Biochemist: The target is a head-to-tail stopper protein from Actinomycetaceae, possibly just one domain of it, and the binder is a 74-residue minibinder.

Target sequence: MLKRITTTLMIYRAPQGVDDDGYPLLERPWTQWETVAWPVWTVSPRWEEREHAGGRQTVASGLRISAPIDGPRPEPDDVVMVPGLESGGPYRVSGEVLVWDRNPFLAVTRLRGIVVNLERSRR

Starting binder: SDDEDINIVLFLTLLAAIEGYPSEQTREIIKQASPKVRQRVREILQEGVEEFKNDKRLLDIYKNALKILSEVEQ

Modelled complex:
């Protein structure tokens, strides 16, 4: 009934472990990491107020993603790219993933989804 | 399914109510939902307003979600 959200992000999955020489694999360029397609519902800018010489200003600090609870999700060391945007990455998870799931004691009977906050990665 | 659509619309509308405004993608998803799905979401939100009448924070969230749903439908 609803068109599926056409936005599919790309998770570059941080590898675990070390190479044959004992160096952590996650130190390799993230562009070489394995990828996971991540279908999401929404991609929106995250804004925050910052102080600066001219007073307070609202600036974009990253992205906020809402997505299905049962789909893939980025892990703390992963890199996320948003295809088709000039500011499409790289991003990393900021803070904890907010998980909304059913609970027999919650007043809301059907509320399932996740919110993932992303921030620009300097690497 | 209608149940999956009700969940998506309810989740996004409540999230927008908590954040203070719906994104353009959220508006589009609400608009694409069938009248039946939107009406069911409205009924759930109305039940929440009555259920949480003694919890100001939750009451305000559910009232704001109803406002958002109505405004997007216009």

What is the site like?

Structural biologist: The target offers strands bearing Trp41, Thr42, Arg64, Trp100 and Val115, and loops bearing Leu2, Arg4, Leu111 and Arg112. Every structure and binding outcome here is computed, not measured. Each trial replaces binder residues in the baseline, the best design so far.

Biochemist: The first trial takes aspartate 3 to tyrosine, isoleucine 8 to glutamine and tyrosine 62 to phenylalanine. Ile8 touches target Trp41, Tyr62 touches target Val108, and Asp3 has no steady partner. Tell me whether this affects binding.

Structural biologist: It seems to: predicted binding weakens. Tyr3 only grazes the target, Phe62 loses its contact, and Gln8 meets target Arg4 and Trp41. A polar amide may suit that indole ring poorly.

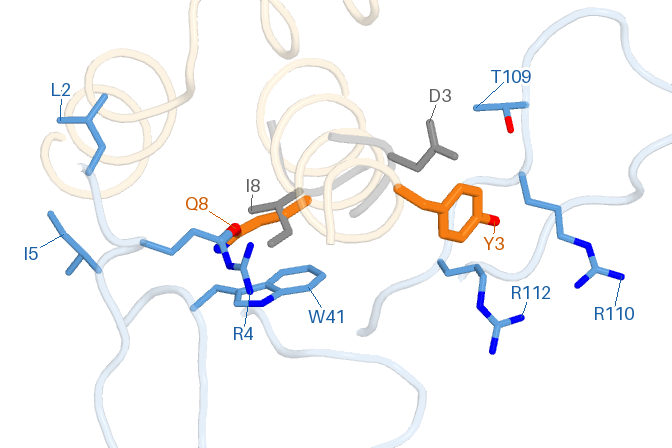
Isoleucine 8 to glutamine and aspartate 3 to tyrosine near target Trp41 and Arg110, with old side chains gray, new ones orange and target residues blue. Dashes in these pictures mark polar contacts in a single prediction; the text follows the consensus of the predictions, so the two can differ.

Biochemist: Next come phenylalanine 11 to tryptophan and glutamate 51 to glutamine. Phe11 nestles among target Trp41, Trp100 and Leu111 through Val115; Glu51 has no steady contact. Does this weaken or strengthen binding?

Structural biologist: It weakens predicted binding greatly. Trp11 keeps the same neighbors and Gln51 stays free. The larger ring may crowd the pocket, though the contacts don't show it.

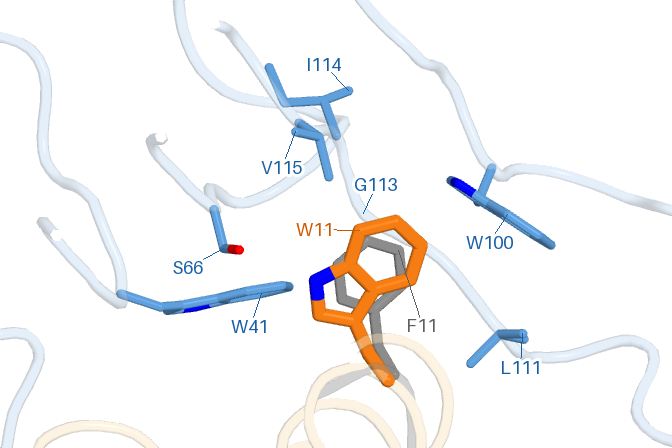
Phenylalanine 11 to tryptophan among target Trp41, Trp100 and Val115.

Biochemist: Explain what aspartate 2 to tryptophan, isoleucine 8 to leucine and serine 34 to valine do. Only Ile8 holds a contact, with target Trp41.

Structural biologist: They impair modelled binding. Trp2 and Val34 find no partner. Leu8 still meets Trp41, but binder Phe11 loses target Val115, perhaps because leucine's shape shifts the helix.

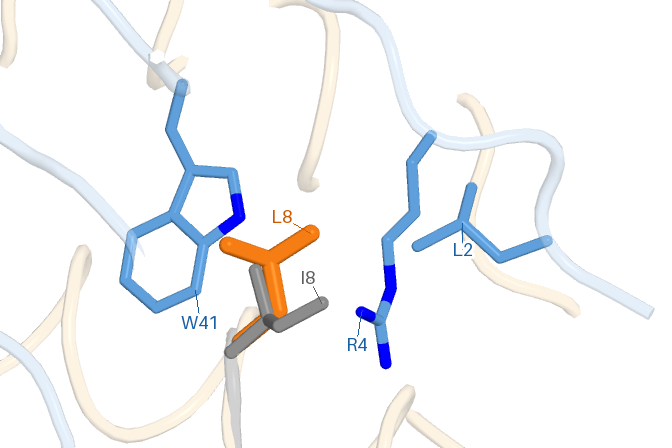
Isoleucine 8 to leucine beside target Arg4 and Trp41.

Biochemist: Are isoleucine 8 to valine, next to target Trp41, and glutamate 51 to lysine, at a position without contacts, deleterious?

Structural biologist: No, they are predicted to be advantageous, and both enter the baseline. Val8 touches target Arg4 and Trp41, and Lys51 reaches target Ala107. Binder Asp5 gains a salt bridge to target Arg4, and binder Gln25 a hydrogen bond to target Thr6. The smaller valine may let the helices settle closer.

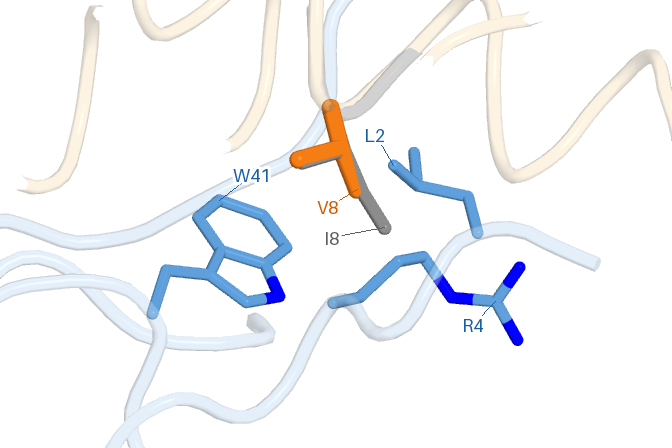
Isoleucine 8 to valine beside target Arg4 and Trp41.

Biochemist: Tell me whether valine 8 to isoleucine and lysine 51 to tryptophan affect binding, given those contacts with target Arg4, Trp41 and Ala107.

Structural biologist: Apparently so: computed binding weakens. Ile8 keeps only Trp41, and Trp51 just brushes target Leu106. The new salt bridge and hydrogen bond disappear, consistent with valine making room for them.

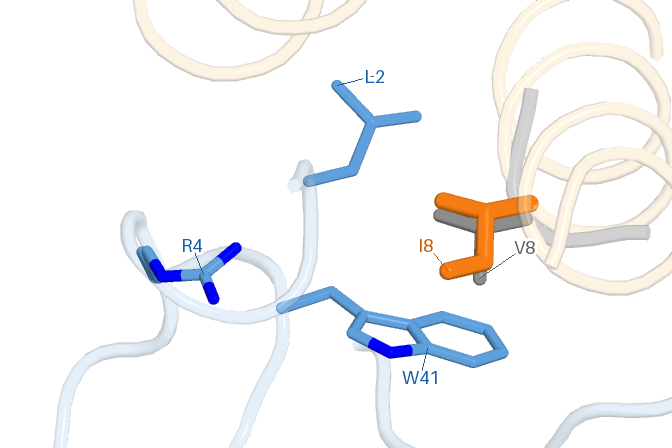
Valine 8 to isoleucine beside target Arg4 and Trp41.

Biochemist: Does pairing valine 8 to isoleucine with leucine 12 to proline weaken or strengthen binding? Val8 meets target Arg4 and Trp41; Leu12 meets target Trp41 and Thr42.

Structural biologist: It weakens it sharply in the prediction. Ile8 touches Leu2 and Trp41 on the target, Pro12 loses Thr42, and the salt bridges to Arg4 break. Proline lacks a backbone hydrogen-bond donor and probably distorts the first helix.

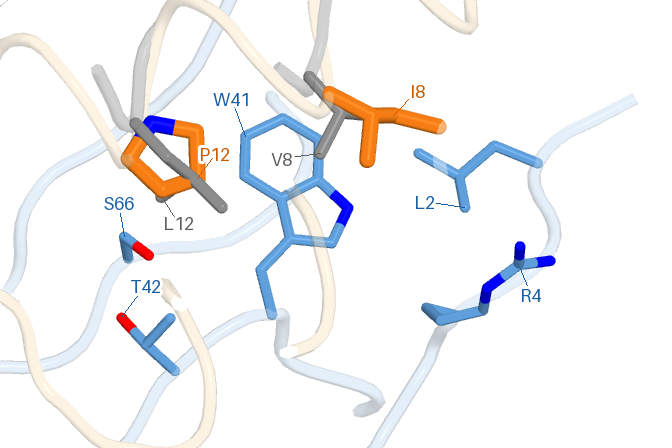
Valine 8 to isoleucine and leucine 12 to proline near target Trp41 and Thr42.

Biochemist: Explain the effect of isoleucine 18 to threonine and tyrosine 21 to methionine. Ile18 rests against target Trp100, and Tyr21 skims target Trp47.

Structural biologist: Predicted binding is impaired. Neither newcomer holds a contact. Threonine may be too small and polar to cover Trp100.

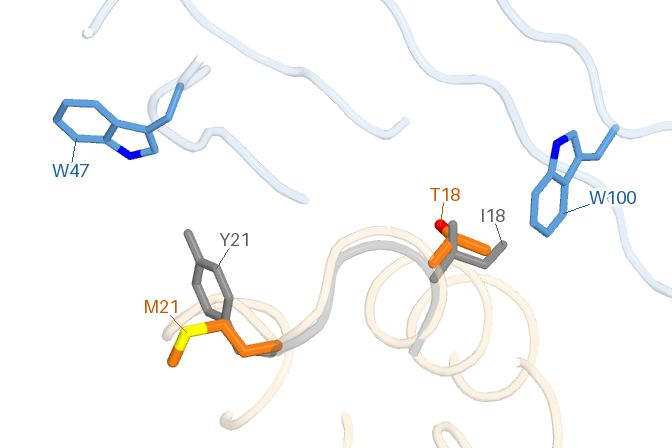
Isoleucine 18 to threonine and tyrosine 21 to methionine near target Trp100 and Trp47.

Biochemist: Is it deleterious to take leucine 15 to arginine, tyrosine 21 to glutamate and glutamate 47 to glutamine? Leu15 touches target Val115, Tyr21 skims target Trp47, and Glu47 is free.

Structural biologist: No, the prediction improves, and all three join the baseline. Arg15 reaches target Trp100 as well as Val115, Glu21 is free, and Gln47 grazes target Val108. Arginine's long chain and positive charge may suit the aromatic ring, though its share isn't isolated.

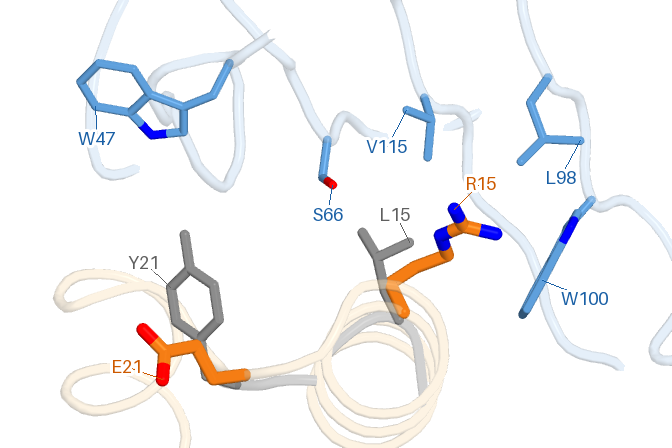
Leucine 15 to arginine and tyrosine 21 to glutamate near target Trp100, Val115 and Trp47.

Biochemist: Tell me whether glutamate 4 to lysine, glutamine 32 to asparagine and arginine 40 to valine matter. Glu4 forms a salt bridge with target Arg4, Gln32 bonds to target Lys3's backbone, and Arg40 brushes target Thr109.

Structural biologist: They seem to: predicted binding falls steeply, and no reliable complex emerges. Lysine facing Arg4 would plausibly turn attraction into repulsion.

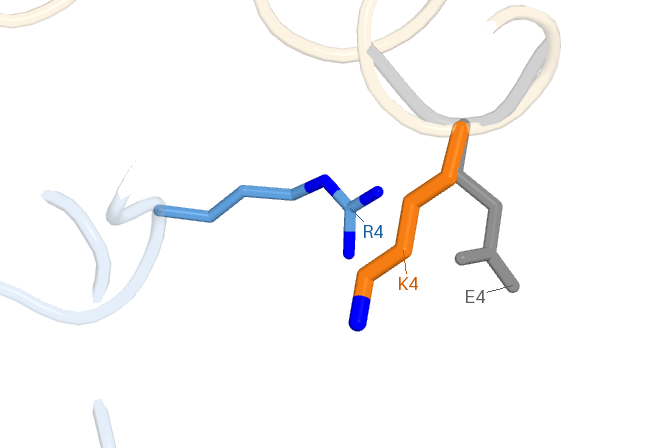
Glutamate 4 to lysine near target Arg4, with the variant overlaid on the earlier pose.

Biochemist: Do valine 9 to tyrosine, leucine 10 to phenylalanine and phenylalanine 11 to isoleucine weaken or strengthen binding? Val9 grazes target Leu2, Leu10 touches target Leu111, and Phe11 fills the pocket by target Trp41 and Trp100.

Structural biologist: They weaken predicted binding severely, leaving the binder's placement uncertain. Isoleucine may underfill the pocket while the added rings crowd their surroundings.

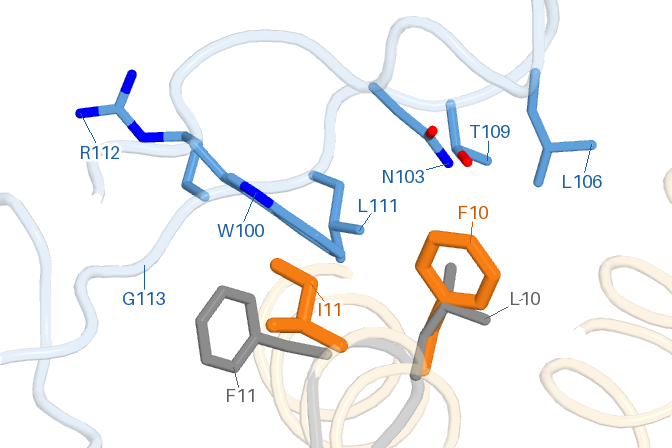
Phenylalanine 11 to isoleucine and leucine 10 to phenylalanine near target Trp100 and Leu111, overlaid on the earlier pose.

Biochemist: Explain what asparagine 7 to valine and glutamine 25 to isoleucine do. Asn7 hydrogen-bonds to target Arg112's backbone; Gln25 touches target Thr42 and bonds to Thr6, Thr7 and Val43's backbone.

Structural biologist: They impair modelled binding badly, with no trustworthy arrangement. Neither new side chain can hydrogen-bond, which likely strands the target's polar groups.

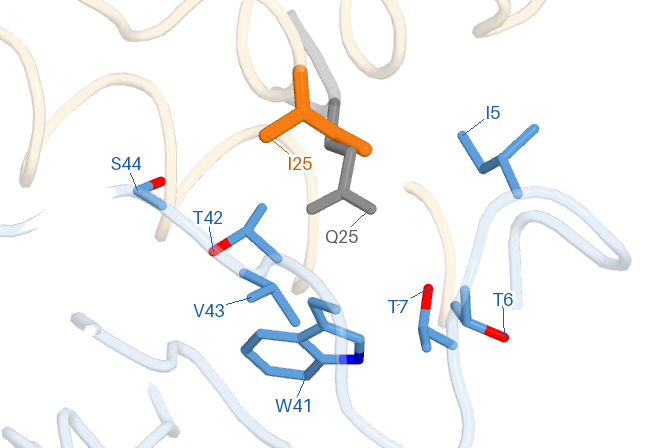
Glutamine 25 to isoleucine near target Thr6, Thr7 and Val43.

Biochemist: Are arginine 15 to tyrosine and glutamate 19 to aspartate deleterious? Arg15 meets target Trp100 and Val115; Glu19 lies along target Arg64 in a salt bridge.

Structural biologist: Yes, strongly so in the prediction. Tyr15 keeps both neighbors, and Asp19 keeps the bridge but no longer lies along Arg64. Binder Leu14 also loses target Trp100. Side-chain reach and flexibility may matter here, beyond charge.

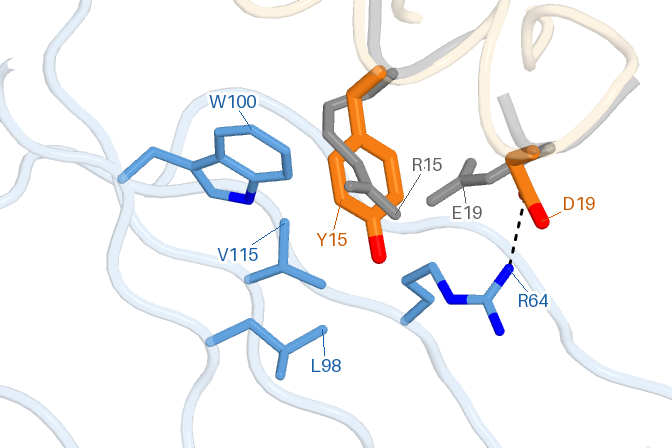
Arginine 15 to tyrosine and glutamate 19 to aspartate near target Trp100 and Arg64.

Biochemist: Tell me whether asparagine 7 to leucine, phenylalanine 11 to isoleucine and arginine 15 to methionine affect binding. The originals hold the target's Arg112 backbone, aromatic pocket, and Trp100 and Val115, respectively.

Structural biologist: They appear to: computed binding is far weaker, and the binder finds no convincing position. Losing a hydrogen bond and the pocket's ring together probably loosens the first helix.

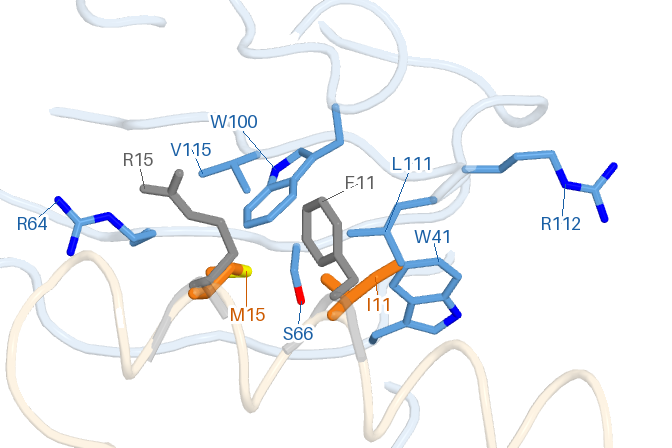
Phenylalanine 11 to isoleucine and arginine 15 to methionine near target Trp41, Trp100 and Val115.

Biochemist: Do aspartate 5 to glutamine, isoleucine 18 to leucine and glutamine 25 to phenylalanine weaken or strengthen binding? Asp5 touches target Leu2 and pairs with Arg4, Ile18 meets target Trp100, and Gln25 bonds to target Thr6, Thr7 and Val43.

Structural biologist: Predicted binding weakens drastically, without a dependable complex. Likely costs are the lost charge and a bulky ring in a polar spot.

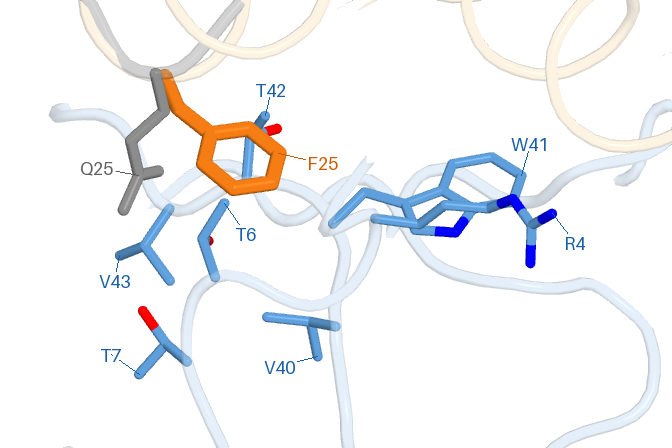
Glutamine 25 to phenylalanine near target Thr6 and Thr42, overlaid on the earlier pose.

Biochemist: Explain the effect of glutamate 19 to asparagine, at the bridge to target Arg64, and glutamine 25 to glutamate, at those same hydrogen bonds.

Structural biologist: Modelled binding is heavily impaired. Asn19 merely brushes Arg64. Glu25 keeps target Thr42 and the Val43 bond but loses Thr6 and Thr7, perhaps because a carboxylate cannot donate hydrogen bonds as an amide does.

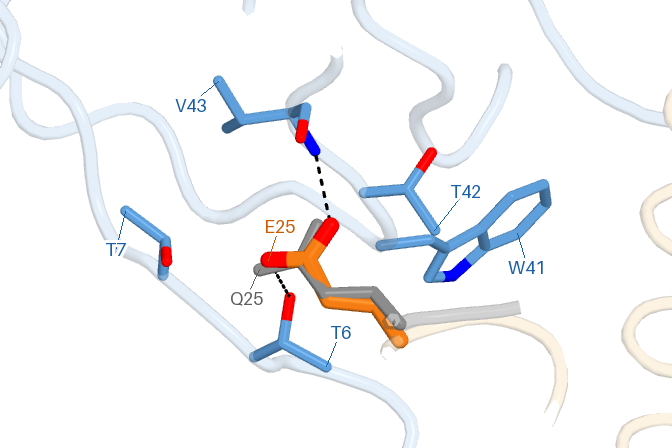
Glutamine 25 to glutamate near target Thr6, Thr7 and Val43.

Biochemist: Are serine 23 to proline and isoleucine 29 to methionine deleterious? Ser23 skims target Thr42 and Ser44; Ile29 touches target Leu2 and Thr6.

Structural biologist: No, they are predicted to help, and both enter the baseline. Pro23 sits against Ser44, and Met29 meets target Leu2 and Arg4, although hydrogen bonds to target Thr7 and Lys3 go. Proline may steady the binder's loop, while flexible methionine may fit the surface better.

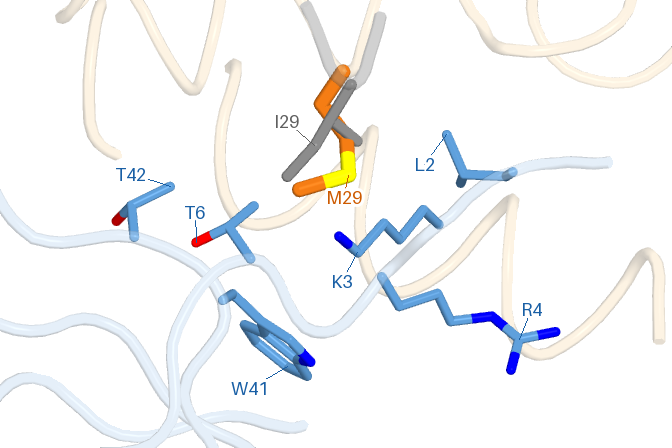
Isoleucine 29 to methionine near target Leu2, Arg4 and Thr6.

Biochemist: Tell me whether valine 8 to serine and arginine 40 to lysine affect binding. Val8 touches target Arg4 and Trp41, and Arg40 grazes target Val108.

Structural biologist: They seem to: predicted binding weakens greatly. Ser8 keeps both neighbors, Lys40 holds none, and binder Glu19 no longer lies along target Arg64. Serine may offer Trp41 too little nonpolar surface, but the contacts hardly explain so large a drop.

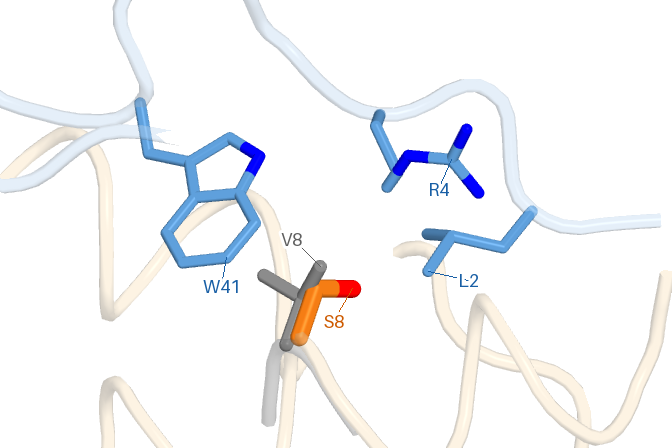
Valine 8 to serine beside target Arg4 and Trp41.

Biochemist: Which design is best overall?

Structural biologist: The baseline carrying Val8, Arg15, Glu21, Pro23, Met29, Gln47 and Lys51. It is predicted to bind far better than the start, with a confidently modelled interface.

Final binder: SDDEDINVVLFLTLRAAIEGEPPEQTREMIKQASPKVRQRVREILQQGVEKFKNDKRLLDIYKNALKILSEVEQ

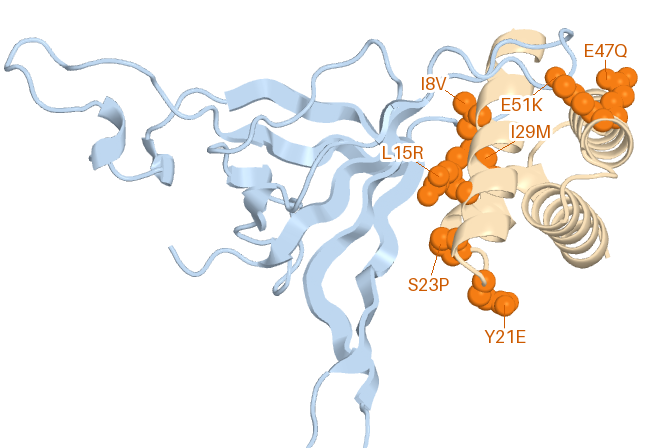
The final complex, with the target pale blue, the binder pale orange and side chains that differ from the start as orange spheres.

Biochemist: What does this target want from a binder?

Structural biologist: The replacements come in groups, so individual roles are inferred. The predictions favor Phe11 in the target's pocket by Trp41 and Trp100, flanked by Leu10, Leu12 and a small nonpolar Val8, with a long Arg15 over target Val115. They favor acidic Glu4 and Asp5 facing target Arg4, and Glu19 reaching target Arg64. Amides suit the polar spots: Asn7 at target Arg112's backbone, and Gln25 at target Thr6 and Val43. Pro23 and Met29 fit at the edge.

They disfavor resizing the ring at 11, larger or polar residues at 8, proline within the first helix, shortening or removing those acids, and replacing the amides with nonpolar groups or, at 25, a charge.